Scientist: A lone phenylalanine sits among the charged strand residues at this site on our target, a bacterial BrnT family toxin. The binder is an antibody Fv.

The target sequence: MFTWDITKAITNHKKHGVSFEEATTIFVDADALDGDDLRHSAHERRRRRIGRSLSGRILFVVYTIRRRGHEKETIRLISARQASRKERQAYTGLAN

The starting design: VH: QVQLQQPGAEVVKPGASVRLSCKASGYTFSLYQMNWVKQRPGQGLEWIGNIVSLVGFINHNEKFKSKATLTADTSSSTAYMQLSSLTSDDSAVYYCARARVFHKGLAYWGQGTTLTVSS VL: DVQMTQSPASLSVSVGETVTITCRASENVGDYLAWYQQKQGKSPQLLVYAASTLAAGVPSRFSGSGSGTQYSLKINSLQSEDFGSYYCQHTLKLPFTFGSGTKLEIK

Folding the sequences together gives this model.
């Protein structure tokens, strides 16, 4: 289950050329890398994911996980962009 | 050849902290996940967390989040795990183990460090 | 957390026998499952990942199978070097939980 702020999705798409719809597809990538985003405050624990979208691009996605009572966990997308060179290297395991 | 070198044993007192090391060789250290696994005597394995130093990604088993702090020094190809506020429950063998992607398993393991918390 | 239940907890068998060790996950883990062998006094070694893929250098007498919540490790024609402990682990989502282990002993 995915959610996001519609205004943020529009702004993100204009800025980075990545729709949040495409960004959700990296969550089926078995080879994706995840990690905590230690640069942000403790008020909202953000996570980072580097993965390949169904369109074939390697993306860097910032997200949170939300729970409401007994409901299933929901992934809330915060931002999405193409991966940098360093991020692509970490994803592929190649130094180039 | 991929090698992960750990000190064989550490003895510490209750309430202290200890920093366990795992020196890697035979591969580009910063590109791979370094994982830490706990094994108490006569008991099973517990995954503690991992780090990918090139991108600064850290993951924890929530059970160990306040107990264990994971760091890495890429220049020395060494991963570290600091355990704080030690009790007898922390006495265990601690392994480092490398993965490319976690779903393909922990293919390379260190020999383990036996930590004894003793008064 | 996904709970991993292994059975049996221990097993006494003779060289040459065929054994099956099972692992049940409390929820579907989608073939994100690995098996490890730990010989006495040694670190664990990867045997199988992705439910059924043998790791490099693992003898063909080992095989993994299963899907969903039910997984098995089979050892055909047990050898003397196969005694030790065996652990499953799911790799679907955090935390990556190990099973409680199966100790394989000489009868």
């Amino acid at each position: 289950m995915f959610t996001w702020d519609i205004t943020k999705a529009i702004t993100n798409h204009k800025k980075h050329g990545v729709s949040f719809e495409e960004a959700t597809t990296i969550f089926v990538d078995a080879d994706a890398l995840d990690g905590d985003d230690l640069r942000h405050s403790a008020h909202e624990r953000r996570r980072r994911r580097i993965g390949r979208s169904l369109s074939g691009r390697i993306l860097f996605v910032v997200y949170t996980i939300r729970r409401r009572g007994h409901e299933k966990e929901t992934i809330r997308l915060i931002s999405a962009r193409q991966a940098s060179r360093k991020e692509r290297q970490a994803y592929t395991g190649l130094a180039n | 050849q991929v090698q992960l070198q750990q000190p064989g044993a550490e003895v510490v007192k209750p309430g202290a902290s200890v920093r366990l090391s795992c020196k890697a060789s035979g591969y580009t250290f910063s590109l791979y996940q370094m994982n830490w696994v706990k094994q108490r005597p006569g008991q099973g394995l517990e995954w503690i967390g991992n780090i990918v130093s090139l991108v600064g990604f850290i993951n924890h088993n929530e059970k160990f989040k306040s107990k264990a702090t994971l760091t890495a020094d890429t220049s020395s190809s060494t991963a570290y795990m600091q355990l704080s506020s030690l009790t007898s429950d922390d006495s265990a063998v601690y392994y480092c183990a490398r993965a490319r992607v976690f779903h393909k398993g922990l293919a390379y393991w260190g020999q383990g460090t036996t930590l004894t918390v003793s008064s | 957390d996904v709970q991993m239940t292994q059975s049996p907890a221990s097993l006494s068998v003779s060289v040459g026998e065929t054994v099956t060790i099972t692992c049940r996950a409390s929820e579907n883990v989608g073939d994100y499952l690995a098996w490890y062998q730990q010989k006495q006094g040694k670190s664990p070694q990867l045997l199988v990942y992705a439910a059924s893929t043998l790791a490099a250098g693992v003898p063909s007498r080992f095989s993994g199978s299963g899907s969903g919540t039910q997984y098995s490790l089979k050892i055909n024609s047990l050898q003397s070097e196969d005694f030790g402990s065996y652990y499953c682990q799911h790799t679907l989502k955090l935390p990556f939980t190990f099973g409680s282990g199966t100790k394989l002993e000489i009868k």

How do they meet?

Colleague: Heavy F57 lies against that phenylalanine, target F60, while heavy CDR3 reaches target D31 and the helix around Y91. Numbering is sequential along each chain; binder residues are marked heavy or light, and the rest are the target's. All structures and binding outcomes here are computed, not measured.

Scientist: For binding, is heavy I58R an upgrade or a downgrade?

Colleague: Neither; a predicted sideways move. Arginine adds contact with L38 and keeps the hydrogen bond to D36, which runs between backbones and needs no particular side chain. The starting design remains the baseline.

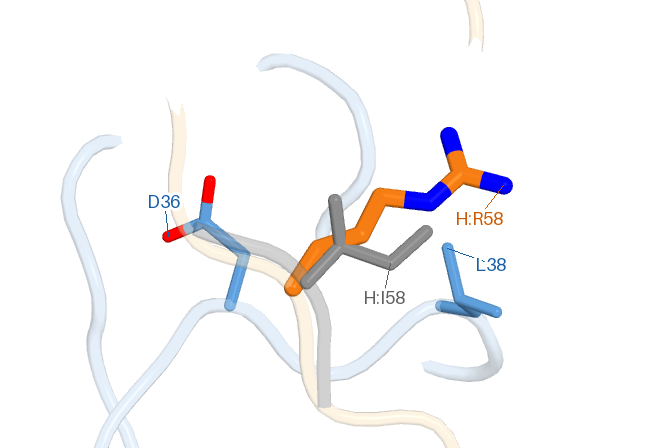
Heavy I58R near target D36 and L38, with the old side chain gray, the new one orange and target residues blue. These views use one predicted model apiece and draw its polar contacts as dashes; the description keeps to bonds found in a majority of the models.

Scientist: What verdict would you give heavy V101P?

Colleague: Very favourable; predicted binding rises sharply. Valine rested on D31, whereas proline only grazes Y91, T92 and G93. Heavy F102 now meets D31, heavy Q33 meets L33 and heavy L31 reaches A95. Proline restricts the backbone, so it may help by shaping the loop. This becomes the baseline.

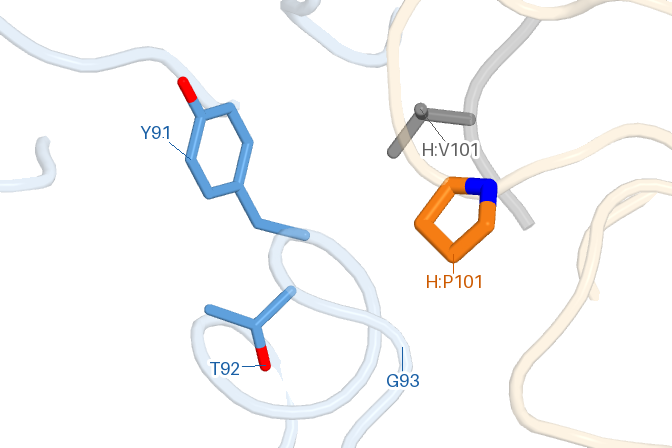
Heavy V101P near target Y91, T92 and G93, with the old binder laid onto the new pose.

Scientist: Say we engineer in heavy I58R and F102R. Gain, loss or no real change?

Colleague: A predicted gain, and both carry forward. Heavy R102 still lies against D31 and Y91, but its charged tip adds a salt bridge to D31 and a hydrogen bond to the Y91 backbone. It is the likelier contributor, since heavy I58R alone was neutral earlier.

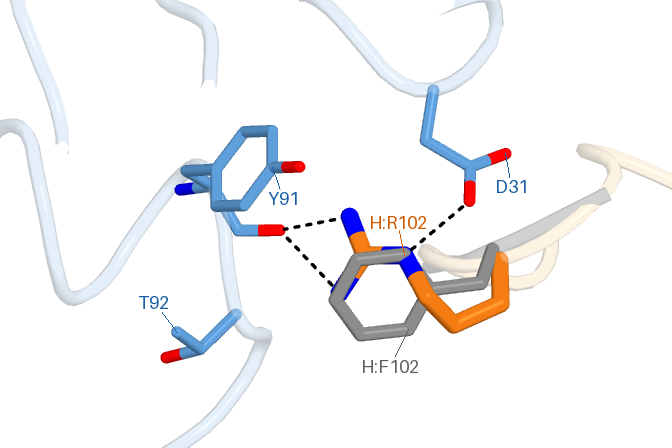
Heavy F102R with target D31, Y91 and T92.

Scientist: Classify heavy Y32F, G56D and H103R together: enhancing, neutral or detrimental?

Colleague: Neutral for predicted affinity, so the baseline stays. Heavy R103 gains a salt bridge to D31, but heavy F32 lacks the hydroxyl that bonded to the G93 backbone. Heavy D56 keeps glycine's backbone bond to R48. The gains and losses may cancel.

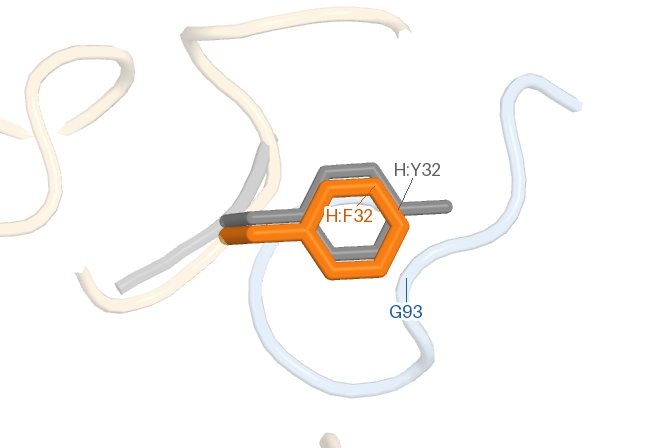
Heavy Y32F beside target G93.

Scientist: Do heavy L54R and G56D with light L92Y weaken or strengthen the association?

Colleague: They strengthen it in the model, making a new baseline. Heavy R54 keeps leucine's contact with K86, reaches A90 and hydrogen-bonds to Q89. Light Y92 rests on A30, which leucine only brushed, and heavy D56 retains the backbone bond. Longer reach plausibly helps, though no single mutation can take the credit.

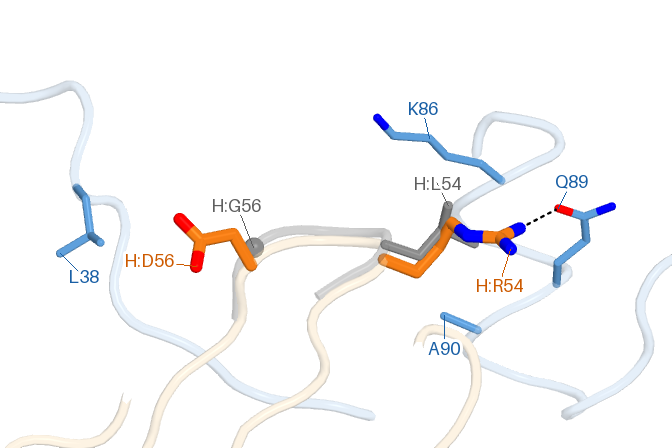
Heavy L54R and G56D with target L38, K86, Q89 and A90.

Scientist: Do the reversions heavy R54L, R58I and P101V undermine what the baseline does well?

Colleague: Yes, predicted binding falls, and they are dropped. Heavy L54 cannot hydrogen-bond to Q89, and heavy V101 swaps T92 for D31. Heavy Y32 and Q33 also lose their hold on G93 and L33. Heavy I58 regains the D36 backbone bond, apparently too little to compensate.

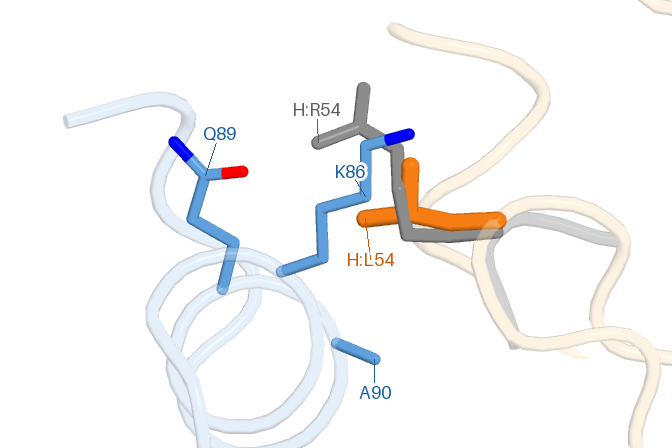
Heavy R54L with target K86, Q89 and A90.

Scientist: Is heavy K104R with light Y32N and L94M an upgrade or a downgrade?

Colleague: A predicted downgrade, so the baseline holds. Light Y32 covered A30 and D31 and hydrogen-bonded to D31; the shorter asparagine hardly reaches A30. That seems the likeliest cost, as heavy R104 merely shifts one backbone bond from A30 to D31, and light M94 still meets D34.

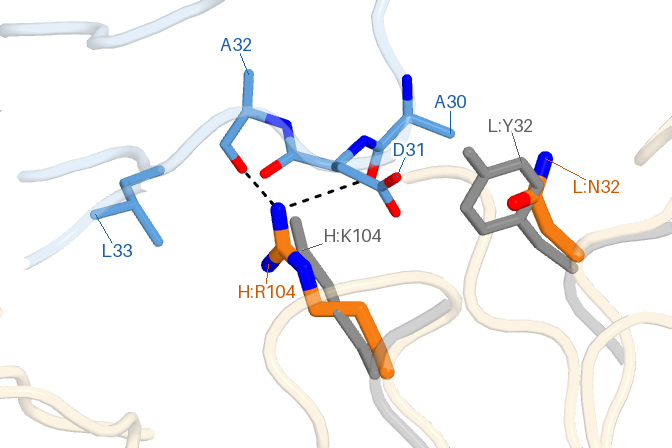
Heavy K104R and light Y32N with target A30, D31, A32 and L33.

Scientist: Your verdict on heavy L31D with F57L?

Colleague: Very unfavourable; predicted binding drops steeply, and neither is kept. Heavy F57 nestled among L33, D34, G35, R48, I50 and F60, and the smaller leucine falls short of F60. Heavy D31 keeps Q89 but loses G93 and A95. Both mutations strip away nonpolar contact, so either could be responsible.

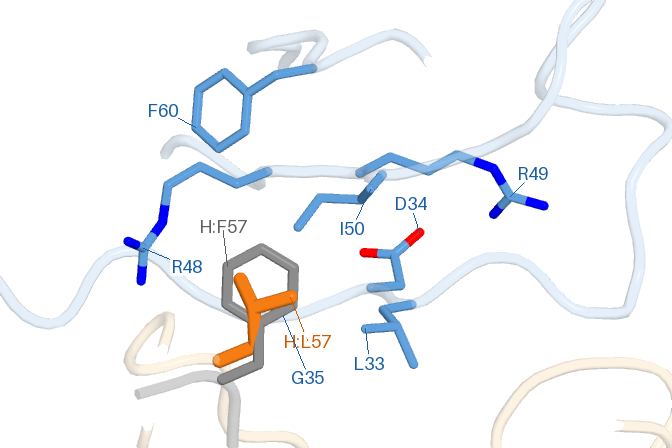
Heavy F57L with target L33, D34, G35, R48, I50 and F60.

Scientist: Suppose we add heavy H103S with light Y92W and L94E. Gain or loss?

Colleague: A predicted loss, leaving the baseline unchanged. Light E94 puts a negative charge beside D34, where leucine sat comfortably, and probably repels it. Heavy R102 also lets go of Y91. Heavy S103 keeps the backbone bond to D31, and light W92 still contacts A30.

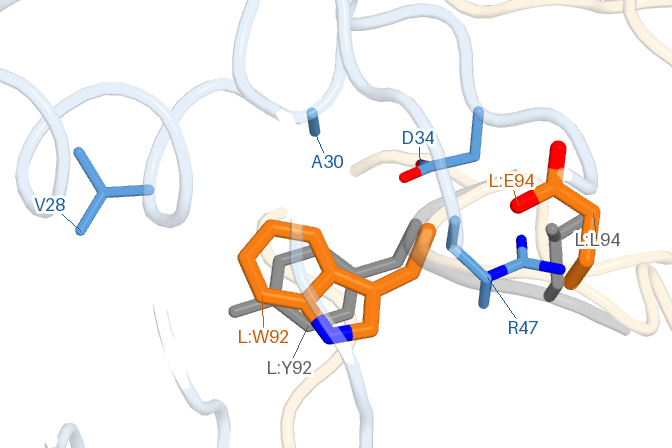
Light L94E and Y92W with target V28, A30, D34 and R47.

Scientist: How would you classify heavy R102Y with light L94W?

Colleague: Detrimental to predicted affinity; neither carries forward. Heavy Y102 touches D31 and Y91 but forfeits the salt bridge and the bond to the Y91 backbone. Light W94 adds contact with R47, which apparently cannot replace those polar links.

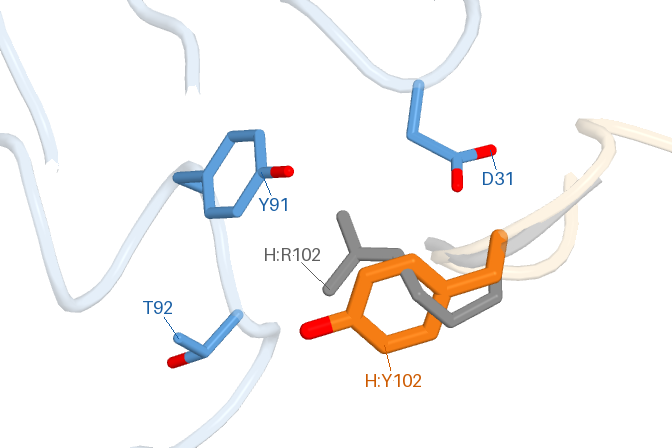
Heavy R102Y with target D31, Y91 and T92.

Scientist: Does heavy V55D with R102F weaken or strengthen the association?

Colleague: It is predicted to weaken it greatly, and the baseline stands. No reliable pose emerges, so the new contacts are unknown. Phenylalanine at heavy 102 was tolerated earlier, which casts suspicion on heavy D55: it would put a negative charge where valine fitted against I50, A90 and the acidic E87.

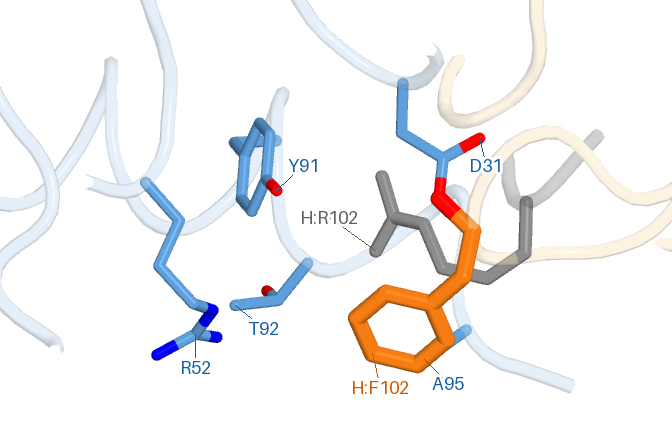
Heavy R102F with target D31, R52, Y91, T92 and A95.

Scientist: Do heavy Q33V and F57W with light L94Y undermine the baseline?

Colleague: Yes, expected binding declines, so they are set aside. Heavy W57 keeps phenylalanine's partners and adds R49, while light Y94 stays on D34. But heavy V33 scarcely reaches L33, heavy Y32 loses G93 and heavy V55 loses I50. The larger ring may displace its neighbours, though this variant cannot isolate that.

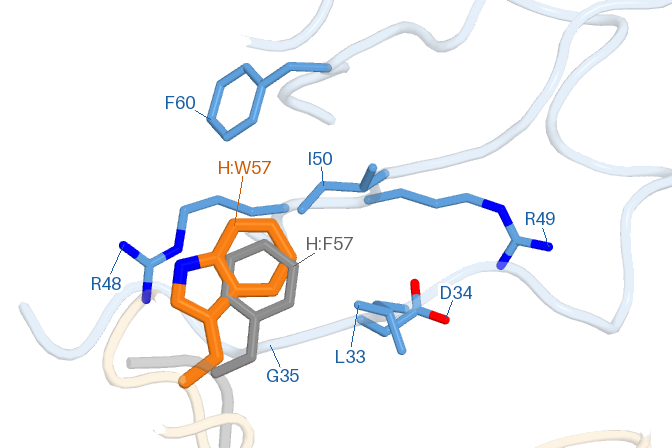
Heavy F57W with target L33, G35, R48, R49, I50 and F60.

Scientist: Heavy L31M and R58T with light Y32V: upgrade or downgrade?

Colleague: A large predicted downgrade; the baseline stays. Light V32 loses tyrosine's grip on D31, and light Y92 comes off A30, echoing the earlier asparagine variant. Heavy M31 trades G93 for target L94, and heavy T58 remains peripheral. The missing tyrosine is a suspect, but these contacts don't explain why the fall is steeper.

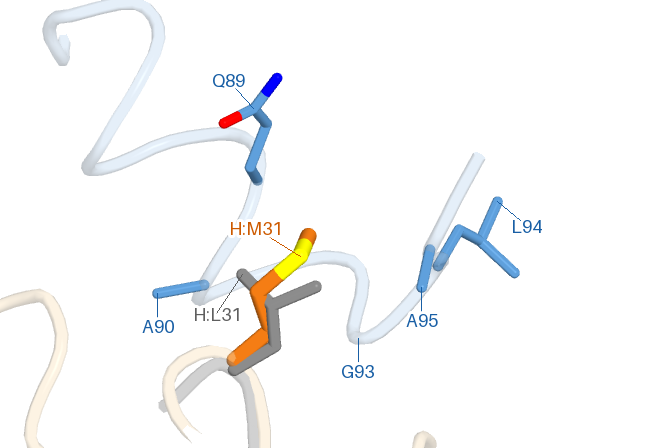
Heavy L31M with target Q89, A90, G93, L94 and A95.

Scientist: What is the verdict on heavy F57H with R102N?

Colleague: Strongly unfavourable for predicted binding, and both are discarded. The model cannot place this variant with confidence. Histidine is smaller and more polar than the ring that met I50 and F60, and asparagine cannot form a salt bridge with D31, so two anchors may be failing together.

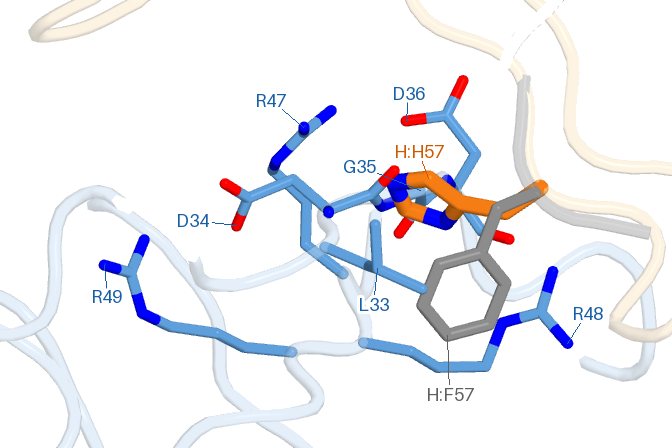
Heavy F57H near target L33, D34, G35 and R48, with the variant laid onto the earlier design's pose.

Scientist: Say we make heavy R102G alone. Gain, loss or no real change?

Colleague: A predicted loss, so arginine stays. Glycine barely meets D31, and the salt bridge and Y91 contacts vanish. Neighbouring heavy H103 picks up A32 without making up the difference. This lone mutation supports a real role for the arginine side chain.

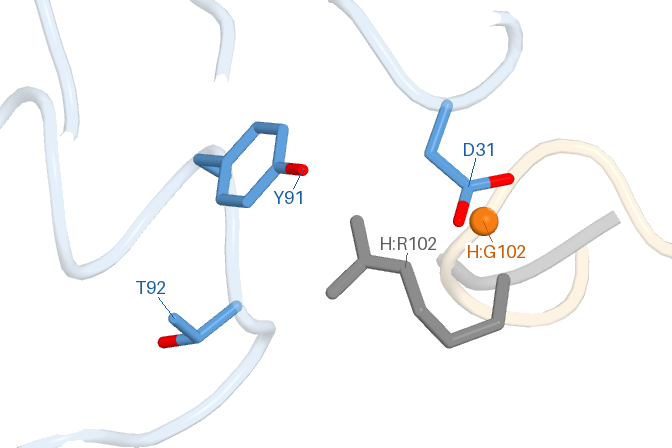
Heavy R102G with target D31, Y91 and T92.

Scientist: And heavy F57R: enhancing, neutral or detrimental?

Colleague: Severely detrimental in the prediction, with no trustworthy pose, so phenylalanine stays. Arginine would bring a positive charge beside R48 and into the nonpolar patch of L33, I50 and F60, a likely mismatch on both counts.

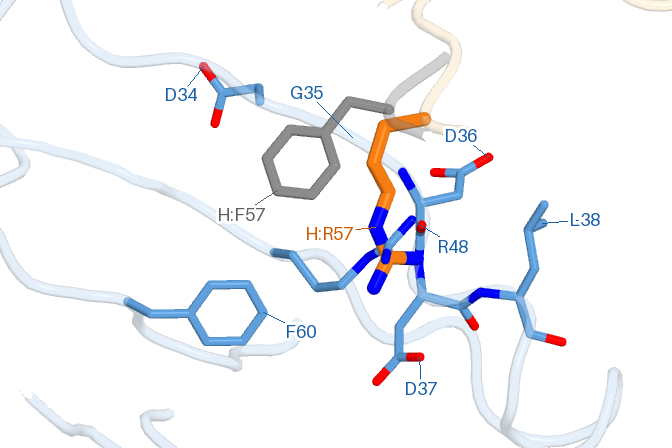
Heavy F57R near target D34, G35, R48 and F60, with the variant laid onto the earlier design's pose.

Scientist: Which design comes out best overall?

Colleague: The one carrying heavy L54R, G56D, I58R, V101P and F102R with light L92Y. It has a confidently modelled interface and is predicted to bind far better than the start.

Its sequence: VH: QVQLQQPGAEVVKPGASVRLSCKASGYTFSLYQMNWVKQRPGQGLEWIGNIVSRVDFRNHNEKFKSKATLTADTSSSTAYMQLSSLTSDDSAVYYCARARPRHKGLAYWGQGTTLTVSS VL: DVQMTQSPASLSVSVGETVTITCRASENVGDYLAWYQQKQGKSPQLLVYAASTLAAGVPSRFSGSGSGTQYSLKINSLQSEDFGSYYCQHTYKLPFTFGSGTKLEIK

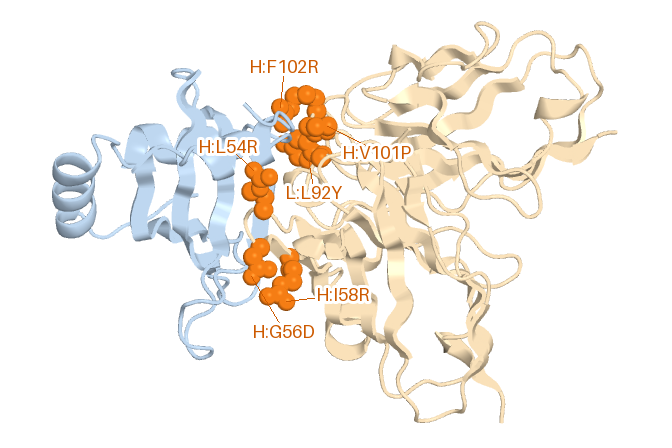
The final complex, with the target pale blue, the binder pale orange and side chains that differ from the start as orange spheres.

Scientist: So what does this target want from a binder?

Colleague: The predictions favour phenylalanine at heavy 57 against L33, I50 and F60, proline at heavy 101, probably for loop shape, and arginine at heavy 102 linking D31 to the Y91 backbone. Evidence from combined mutations also favours tyrosine at light 32 by A30 and D31, small nonpolar valine at heavy 55, and perhaps arginine at heavy 54 and tyrosine at light 92. Heavy 58 looks more tolerant. The predictions argue against charge at heavy 57, acids facing D34 or E87, and shrinking the side chains that reach D31.